# Designing a minibinder against a Bacillaceae DUF2283 protein

The site on this DUF2283 domain-containing protein from Bacillaceae posed a mixed chemical problem. Its strands and loops were crowded with aspartate and glutamate, interspersed with tyrosine and isoleucine, so a binder had to accommodate negative charge and nonpolar surface side by side. The starting design was a 66-residue minibinder with two helices.

Target sequence: MADINFEQITYDVEDEIGYIYLTEPEKFDYYTEQLPENEEIILDLGKEVPVVGVELGGDSAKKIATLSDEQKRFVKKTDDYGHNYFSFRLEDKPVKQSISYERIIEVKFLFADDECEDFIGIEVYSNDPNYTFLGCERDEGGKSKGIFRKIKERFGK

Starting binder: MLTEKQINALRKFRRKIIFKQKELEDLIEEYEKNGKNSEELIELLEVVIEIKDAEFEAINKLKKQQ

Structure prediction before any mutation:
């Protein structure tokens, strides 16, 4: 069995760019769009899966440098309604705002503020095998607080 | 196959183009609100979009090489 190995969440100090891989690097074609609510977050949008990866700039990228290797991975969780998802957190702050977009509805972006300036994590609600989450452990304990999810029509207007 | 460093250099370039595209879009909107001629700015925006699309296409072609 061939081992798939890559760094799931990266930070390049020279270029000040962070990246969250949701798929194997360079495996799928994609096009790139800014997140409307936070210009420092850039999405690589694909066909095989809606989101191939997420590029971070600014303060969000720098937060990656403070994470341990164990923190630089996704954790598989089940919410209170039985939905399985993969979770990555930049910070353990309480979620104040949660956004998804209709064309990529399975990906949920988490913010610690109502203005979406403080990006703290990402959740992927899909078991599509084209997603790759290395070293991911199953965990029952992910509790979503009653945070309303804003759903946007971006990327298709 | 591109290295992570090479990919990040391309990401840095792409970020600059995306931010410039947004700056031009905002400037065009301001000109049109004020009744100014935005034709040259629109032409420049089209060039910026072409550069962005060319990079996207080139990267995808590079991925298909061994």
């Amino acid at each position: 069995m061939a081992d798939i190995n890559f760094e799931q969440i990266t930070y390049d100090v020279e270029d000040e760019i962070g990246y969250i891989y949701l798929t194997e690097p360079e495996k799928f074609d994609y096009y790139t769009e800014q997140l409307p609510e936070n210009e420092e977050i850039i999405l690589d949008l694909g066909k095989e899966v809606p989101v191939v990866g997420v590029e971070l700039g600014g303060d969000s990228a720098k937060k990656i440098a403070t994470l341990s290797d164990e923190q630089k991975r996704f954790v598989k969780k089940t919410d209170d309604y039985g939905h399985n998802y993969f979770s990555f957190r930049l910070e353990d702050k309480p979620v104040k705002q949660s956004i998804s977009y209709e064309r990529i509805i399975e990906v949920k972006f988490l913010f610690a503020d109502d203005e979406c300036e403080d990006f703290i994590g990402i959740e992927v609600y899909s078991n599509d095998p084209n997603y790759t989450f290395l070293g991911c452990e199953r965990d029952e304990g992910g509790k979503s607080k009653g945070i309303f999810r804003k759903i946007k029509e971006r990327f298709g207007k | 196959m591109l290295t992570e460093k090479q990919i990040n250099a391309l990401r840095k370039f792409r970020r600059k183009i995306i931010f410039k595209q947004k700056e031009l879009e905002d400037l065009i909107e301001e000109y049109e609100k004020n009744g100014k001629n935005s034709e040259e700015l629109i032409e420049l925006l089209e060039v910026v979009i072409e550069i962005k699309d060319a990079e996207f296409e080139a990267i995808n072609k590079l991925k298909k090489q061994q």

All structures and outcomes here were predicted by computation, and none was checked by experiment. Each variant was made from the running best and compared with it. Edits always refer to the binder.

## The first helix and its flank

The variant with p.Arg11Asn and p.Arg15Val ranked worse than the start. On the binder's first helix, Arg11 had lain against target Ile17, Tyr19 and Glu55 and hydrogen-bonded to Tyr21. Binder Arg15 had formed salt bridges with target Glu40 and Glu55 and touched Ile42. The variant could not be placed reliably, probably because short, neutral residues offered neither the reach nor the charge.

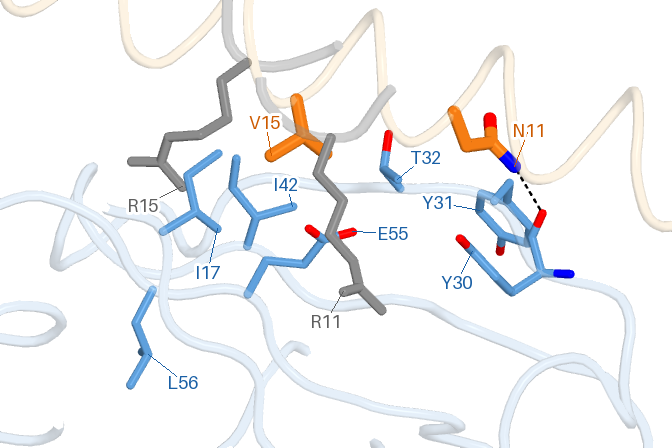
Edits p.Arg11Asn and p.Arg15Val near target Ile17, Ile42 and Glu55, with old side chains in gray, new ones in orange and target residues in blue. Here and below, any dashes link polar atoms that lie close in one sampled model; some don't hold up in repeat predictions, and the text doesn't count them.

The calculation disfavored p.Ile7Phe with p.Phe56Trp. Binder Ile7 had rested on target Glu26, and Phe56, on the second helix, on target Tyr30 and Tyr31. The larger rings may have crowded this flank, though no dependable pose emerged to show it.

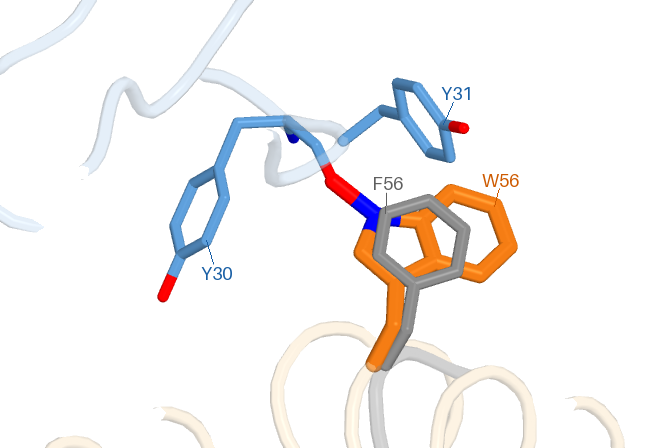
Edit p.Phe56Trp beside target Tyr30 and Tyr31.

Combining p.Glu4Asp with p.Arg11Phe was predicted to diminish binding sharply. Binder Glu4 had hydrogen-bonded to target Thr10 and Tyr21, which a shorter aspartate might not reach. Phenylalanine could not replace the hydrogen bond from binder Arg11 to target Tyr21. The binding mode became uncertain, and either edit could have been responsible.

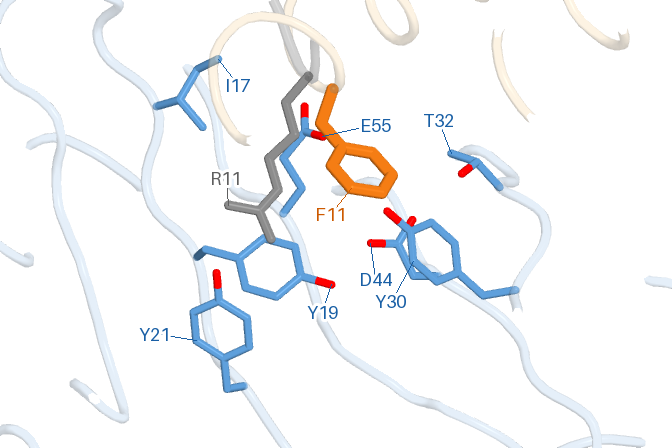
Edit p.Arg11Phe, overlaid on the earlier pose, among target Ile17, Tyr19, Tyr21 and Glu55.

## The second helix and the target's Pro25–Tyr30 loop

With p.Phe56Ser and p.Lys63Asn, the design ranked better and became the running best. Binder Ser56 traded the ring's packing on target Tyr30 and Tyr31 for a hydrogen bond to Thr32. Binder Asn63 still touched target Glu26 but lacked the lysine's bond to the Phe28 backbone.

Elsewhere, binder Arg11 and Arg14 gained salt bridges to target Glu26 and Glu55 respectively, while some contacts of binder Ile7, Asn8 and Asn60 lapsed. Smaller side chains may have let the helices settle differently.

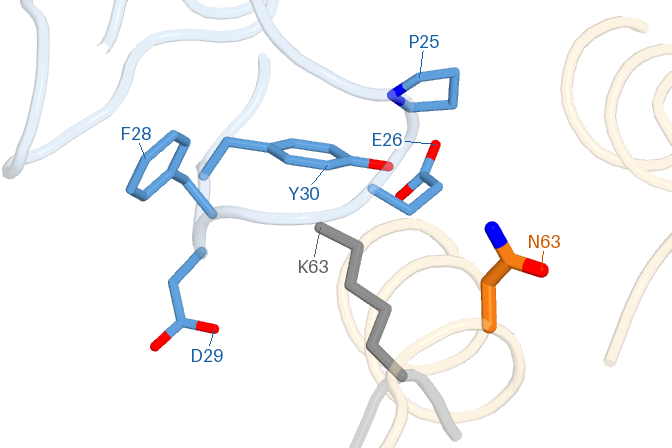
Edit p.Lys63Asn beside target Glu26 and Phe28.

Next, p.Asn60Lys with p.Asn63Glu was predicted to boost binding, and both edits were carried forward. Binder Asn60 had hydrogen-bonded to target Glu26 and the Phe28 backbone. Lysine instead formed a salt bridge with target Asp29 while staying against Tyr30. Binder Glu63 went beyond the asparagine's contact with target Glu26, hydrogen-bonding to that residue's backbone and to Tyr21, and packing on Tyr21 and Pro25.

Binder Glu4 lost its hydrogen bonds to target Thr10 and Tyr21, while binder Asn8 regained one to target Asp12 and Ser56 settled against target Tyr30. An acidic residue could apparently suit this acidic site if it found a hydrogen-bond donor.

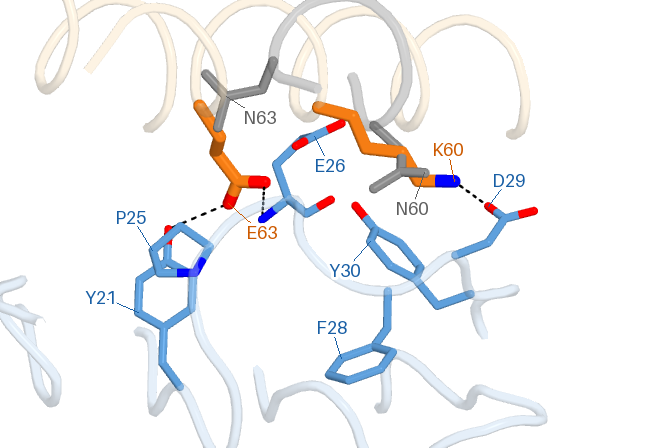
Edits p.Asn60Lys and p.Asn63Glu with target Tyr21, Pro25, Glu26, Asp29 and Tyr30.

## The first helix across the target's strands

The pair p.Lys12Met and p.Arg14Asp ranked far worse. Binder Lys12 had formed a salt bridge with target Asp15 and leaned on Ile17. Binder Arg14 had paired with target Asp44 and Glu55 and hydrogen-bonded to Thr32. No convincing complex was found, plausibly because methionine lacked the charge and aspartate faced other carboxylates.

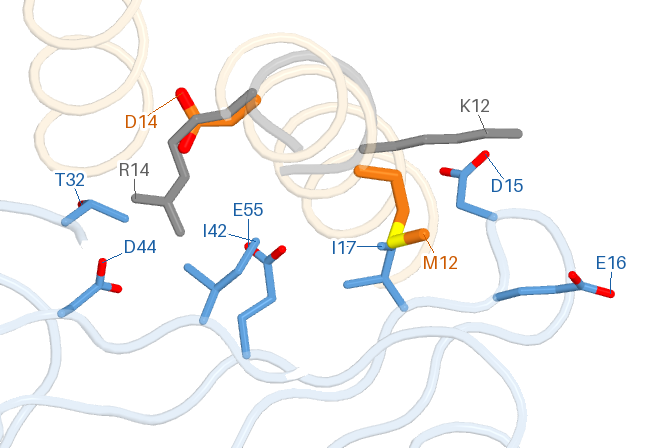
Edits p.Lys12Met and p.Arg14Asp, overlaid on the earlier pose, near target Asp15, Ile17, Asp44 and Glu55.

A variant carrying p.Lys12Leu and p.Arg14Val was also predicted to bind much worse. It introduced no negative charge, yet its placement was again uncertain. Losing the salt bridges to target Asp15, Asp44 and Glu55 thus seemed costly even without added repulsion.

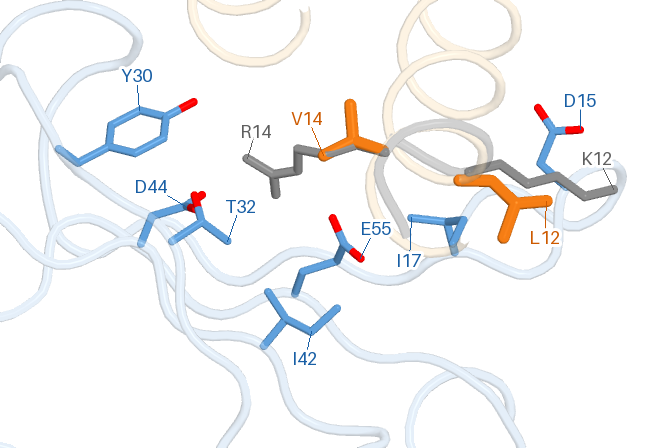
Edits p.Lys12Leu and p.Arg14Val, overlaid on the earlier pose, near target Asp15, Ile17, Asp44 and Glu55.

Together, p.Ala9Glu and p.Lys12Gln were strongly disfavored by the calculation. Binder Ala9 had only grazed target Asp15, and glutamate put a like charge beside it. Binder Gln12 hydrogen-bonded to the backbone of target Asp15, without the lysine's salt bridge or its packing on Ile17. Replacing attraction with repulsion probably outweighed the packing that binder Asn8 and Arg15 gained nearby.

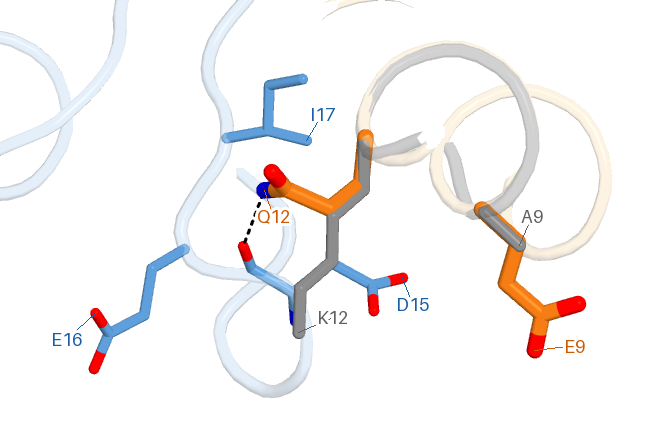
Edits p.Ala9Glu and p.Lys12Gln beside target Asp15 and Ile17.

Introducing p.Arg15Leu and p.Ile18Leu gave a much worse ranking. Binder Arg15 had paired with target Glu55 and hydrogen-bonded to the Glu40 backbone, and a leucine side chain could do neither. Binder Ile18 had packed on target Gln34 and Ile42. Losing arginine was the larger chemical change, but without a trustworthy pose the leucine at binder position 18 could not be excluded as a cause.

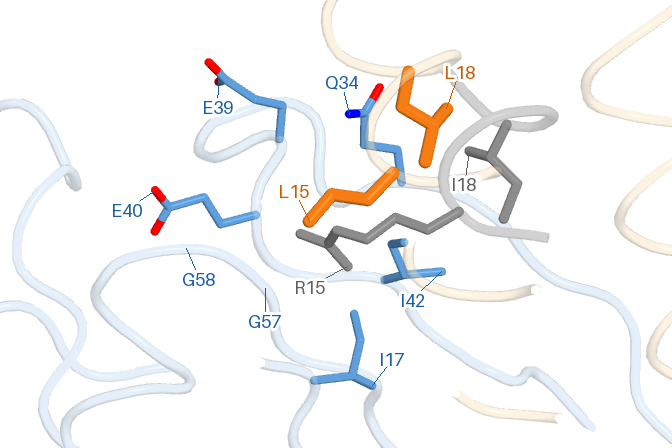
Edits p.Arg15Leu and p.Ile18Leu near target Gln34, Glu40 and Ile42.

Predicted binding fell steeply with p.Asn8Tyr and p.Lys60Trp. Binder Asn8 had sat against target Asp12 and hydrogen-bonded to it, while binder Lys60 had paired with target Asp29. The variant had no well-defined pose, and bulky rings were probably poor substitutes beside these carboxylates.

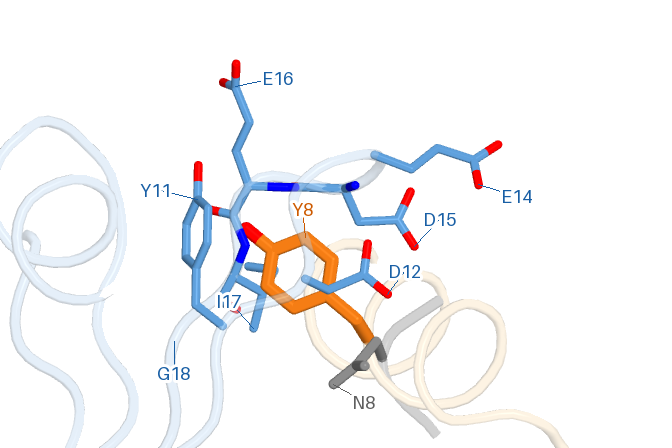
Edit p.Asn8Tyr, overlaid on the earlier pose, near target Asp12, Asp15 and Ile17.

The variant with p.Asn8Phe and p.Arg14Gln ranked far below the running best. Phenylalanine could not hydrogen-bond to target Asp12, and glutamine, although polar, could not form salt bridges with target Asp44 and Glu55. Either loss might have explained why the complex was not confidently modelled.

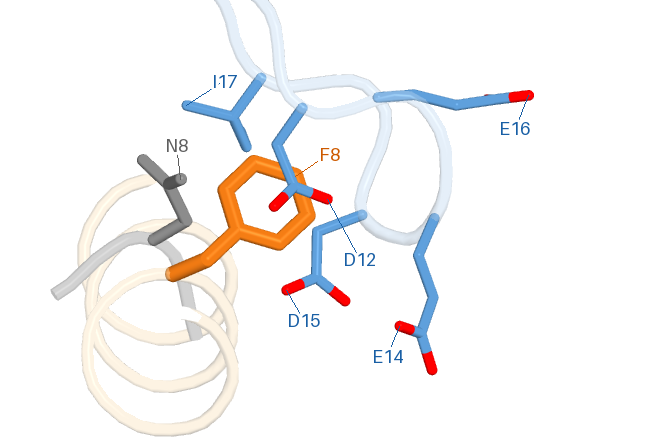
Edit p.Asn8Phe, overlaid on the earlier pose, near target Asp12, Asp15 and Ile17.

## Around target Gln34, Glu39 and Ile42

The calculation favored p.Ile18Val with p.Phe19Tyr, and this variant became the running best. Binder Val18 kept the isoleucine's packing on target Gln34 and Ile42. Binder Tyr19 kept the ring's contacts with target Gln34 and Glu39 and added a hydrogen bond to the Glu39 backbone.

Binder Arg15 shifted its packing from target Glu40 toward Ile17 and Glu55, and binder Lys22 came near the like-charged target Arg154. Adding a hydrogen bond while preserving packing was a plausible benefit, although neither edit was tried alone.

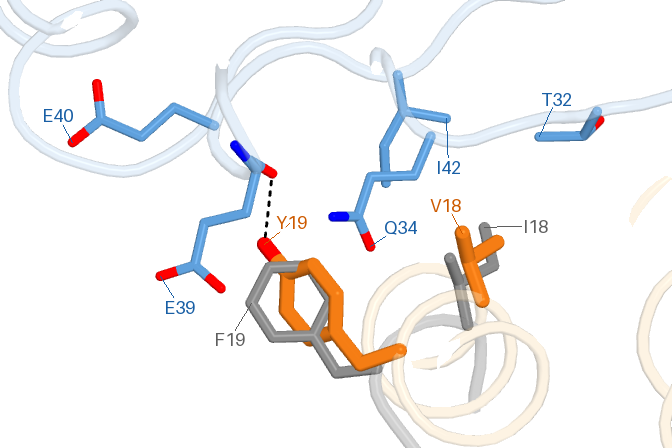
Edits p.Ile18Val and p.Phe19Tyr against target Gln34, Glu39 and Ile42.

## The rim and the binder's loops

The edits p.Asp53Asn and p.Gln66Leu left the ranking essentially unchanged and were not kept. Neither original residue had a steady contact with the target. Binder Asn53 made none either, and the terminal Leu66 reached target Pro25 without evident benefit.

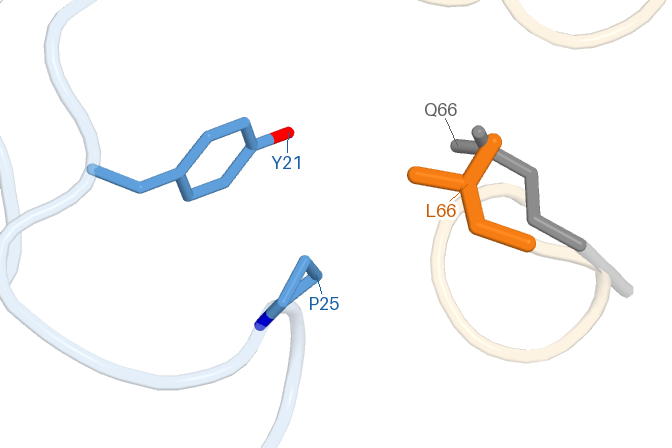
Edit p.Gln66Leu near target Tyr21 and Pro25.

The variant with p.Gln21Ser and p.Ser38Ala was predicted to bind far worse. Binder Gln21, on the first helix, had only brushed target Thr32 and Glu33, and serine made no lasting contact. Binder position 38, in a loop, had none before or after. The contacts did not explain so large a drop.

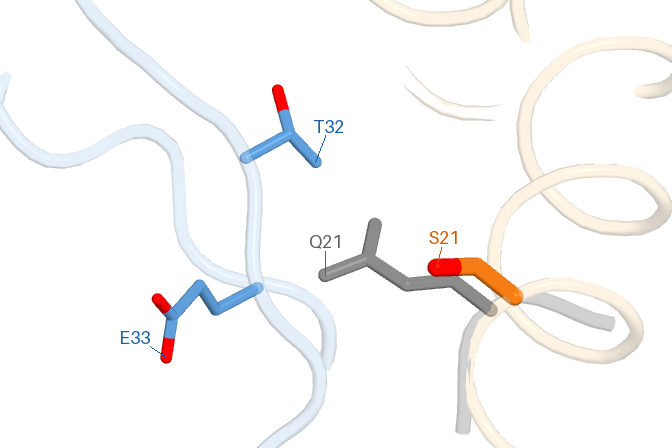
Edit p.Gln21Ser near target Thr32 and Glu33.

Pairing p.Glu23Gly with p.Val48Thr ranked about the same, so the running best stood. Neither helical position engaged the target in either form. Binder Lys22 was no longer close to target Arg154, which brought no apparent gain.

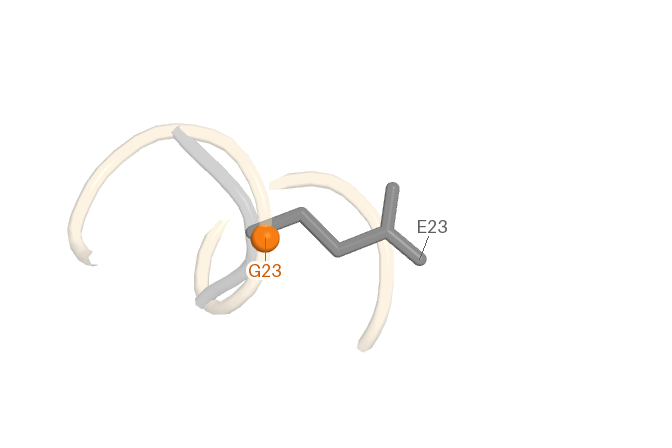
Edit p.Glu23Gly, with no target residue close enough to be drawn.

In the loop between the binder's helices, p.Asn37Asp with p.Ser38Ala had little predicted effect and was not kept. Neither position contacted the target steadily before or after. Tolerance of alanine here pointed toward p.Gln21Ser as the cause of the earlier drop, without proving it.

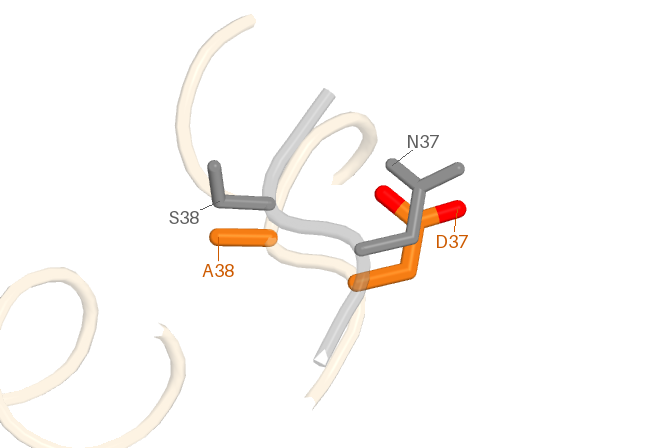
Edits p.Asn37Asp and p.Ser38Ala, with no target residue close enough to be drawn.

## The groups facing target Asp15 and Glu55

The combination of p.Lys12Glu and p.Arg15Gln was heavily disfavored by the calculation. Binder Lys12 had paired with target Asp15, which glutamate would be expected to repel. Binder Arg15 had paired with target Glu55, packed on Ile17 and Ile42, and hydrogen-bonded to the Glu39 and Glu40 backbones. No reliable pose remained, consistent with a need for positive charge here.

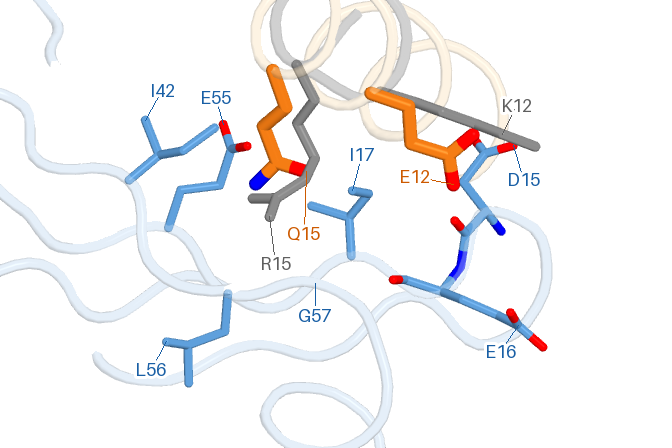
Edits p.Lys12Glu and p.Arg15Gln, overlaid on the earlier pose, near target Asp15, Ile17, Ile42 and Glu55.

## What the target wanted from a binder

The best design overall carried p.Ile18Val, p.Phe19Tyr, p.Phe56Ser, p.Asn60Lys and p.Lys63Glu relative to the start. It ranked far better than the starting design, and its interface was predicted with confidence.

Final binder: MLTEKQINALRKFRRKIVYKQKELEDLIEEYEKNGKNSEELIELLEVVIEIKDAESEAIKKLEKQQ

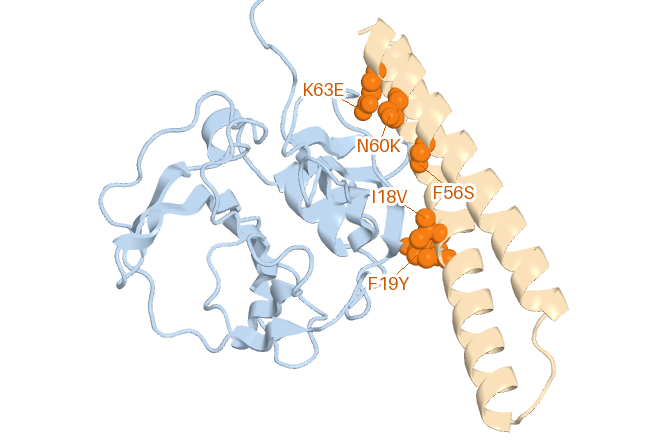
The whole final complex, with the target in pale blue, the binder in pale orange and side chains that differ from the start as orange spheres.

The predictions favored long, basic side chains on the binder's first helix: Arg11 at target Tyr21 and Glu55, Lys12 at target Asp15, Arg14 at target Asp44 and Glu55, and Arg15 at target Glu55. Their stems also covered target Ile17 and Ile42, which probably suited the mixed surface. Binder Lys5, never edited, paired with target Asp12 and Glu14. Around this core, the favored design had a small polar Asn8 facing target Asp12, a compact nonpolar Val18 on target Ile42, and a tyrosine at binder position 19 bonding to the target's Glu39 backbone.

On the second helix, the predictions favored a small Ser56 beside target Tyr30, a basic Lys60 at target Asp29, and a hydrogen-bond acceptor, Glu63, at target Tyr21. They disfavored variants that removed the first helix's central positive charges, placed acids beside target Asp15, put bulky rings at binder positions 7, 8, 56 or 60, or shortened binder Gln21. Because edits came in pairs, these preferences were firmer for groups of positions than for any single residue.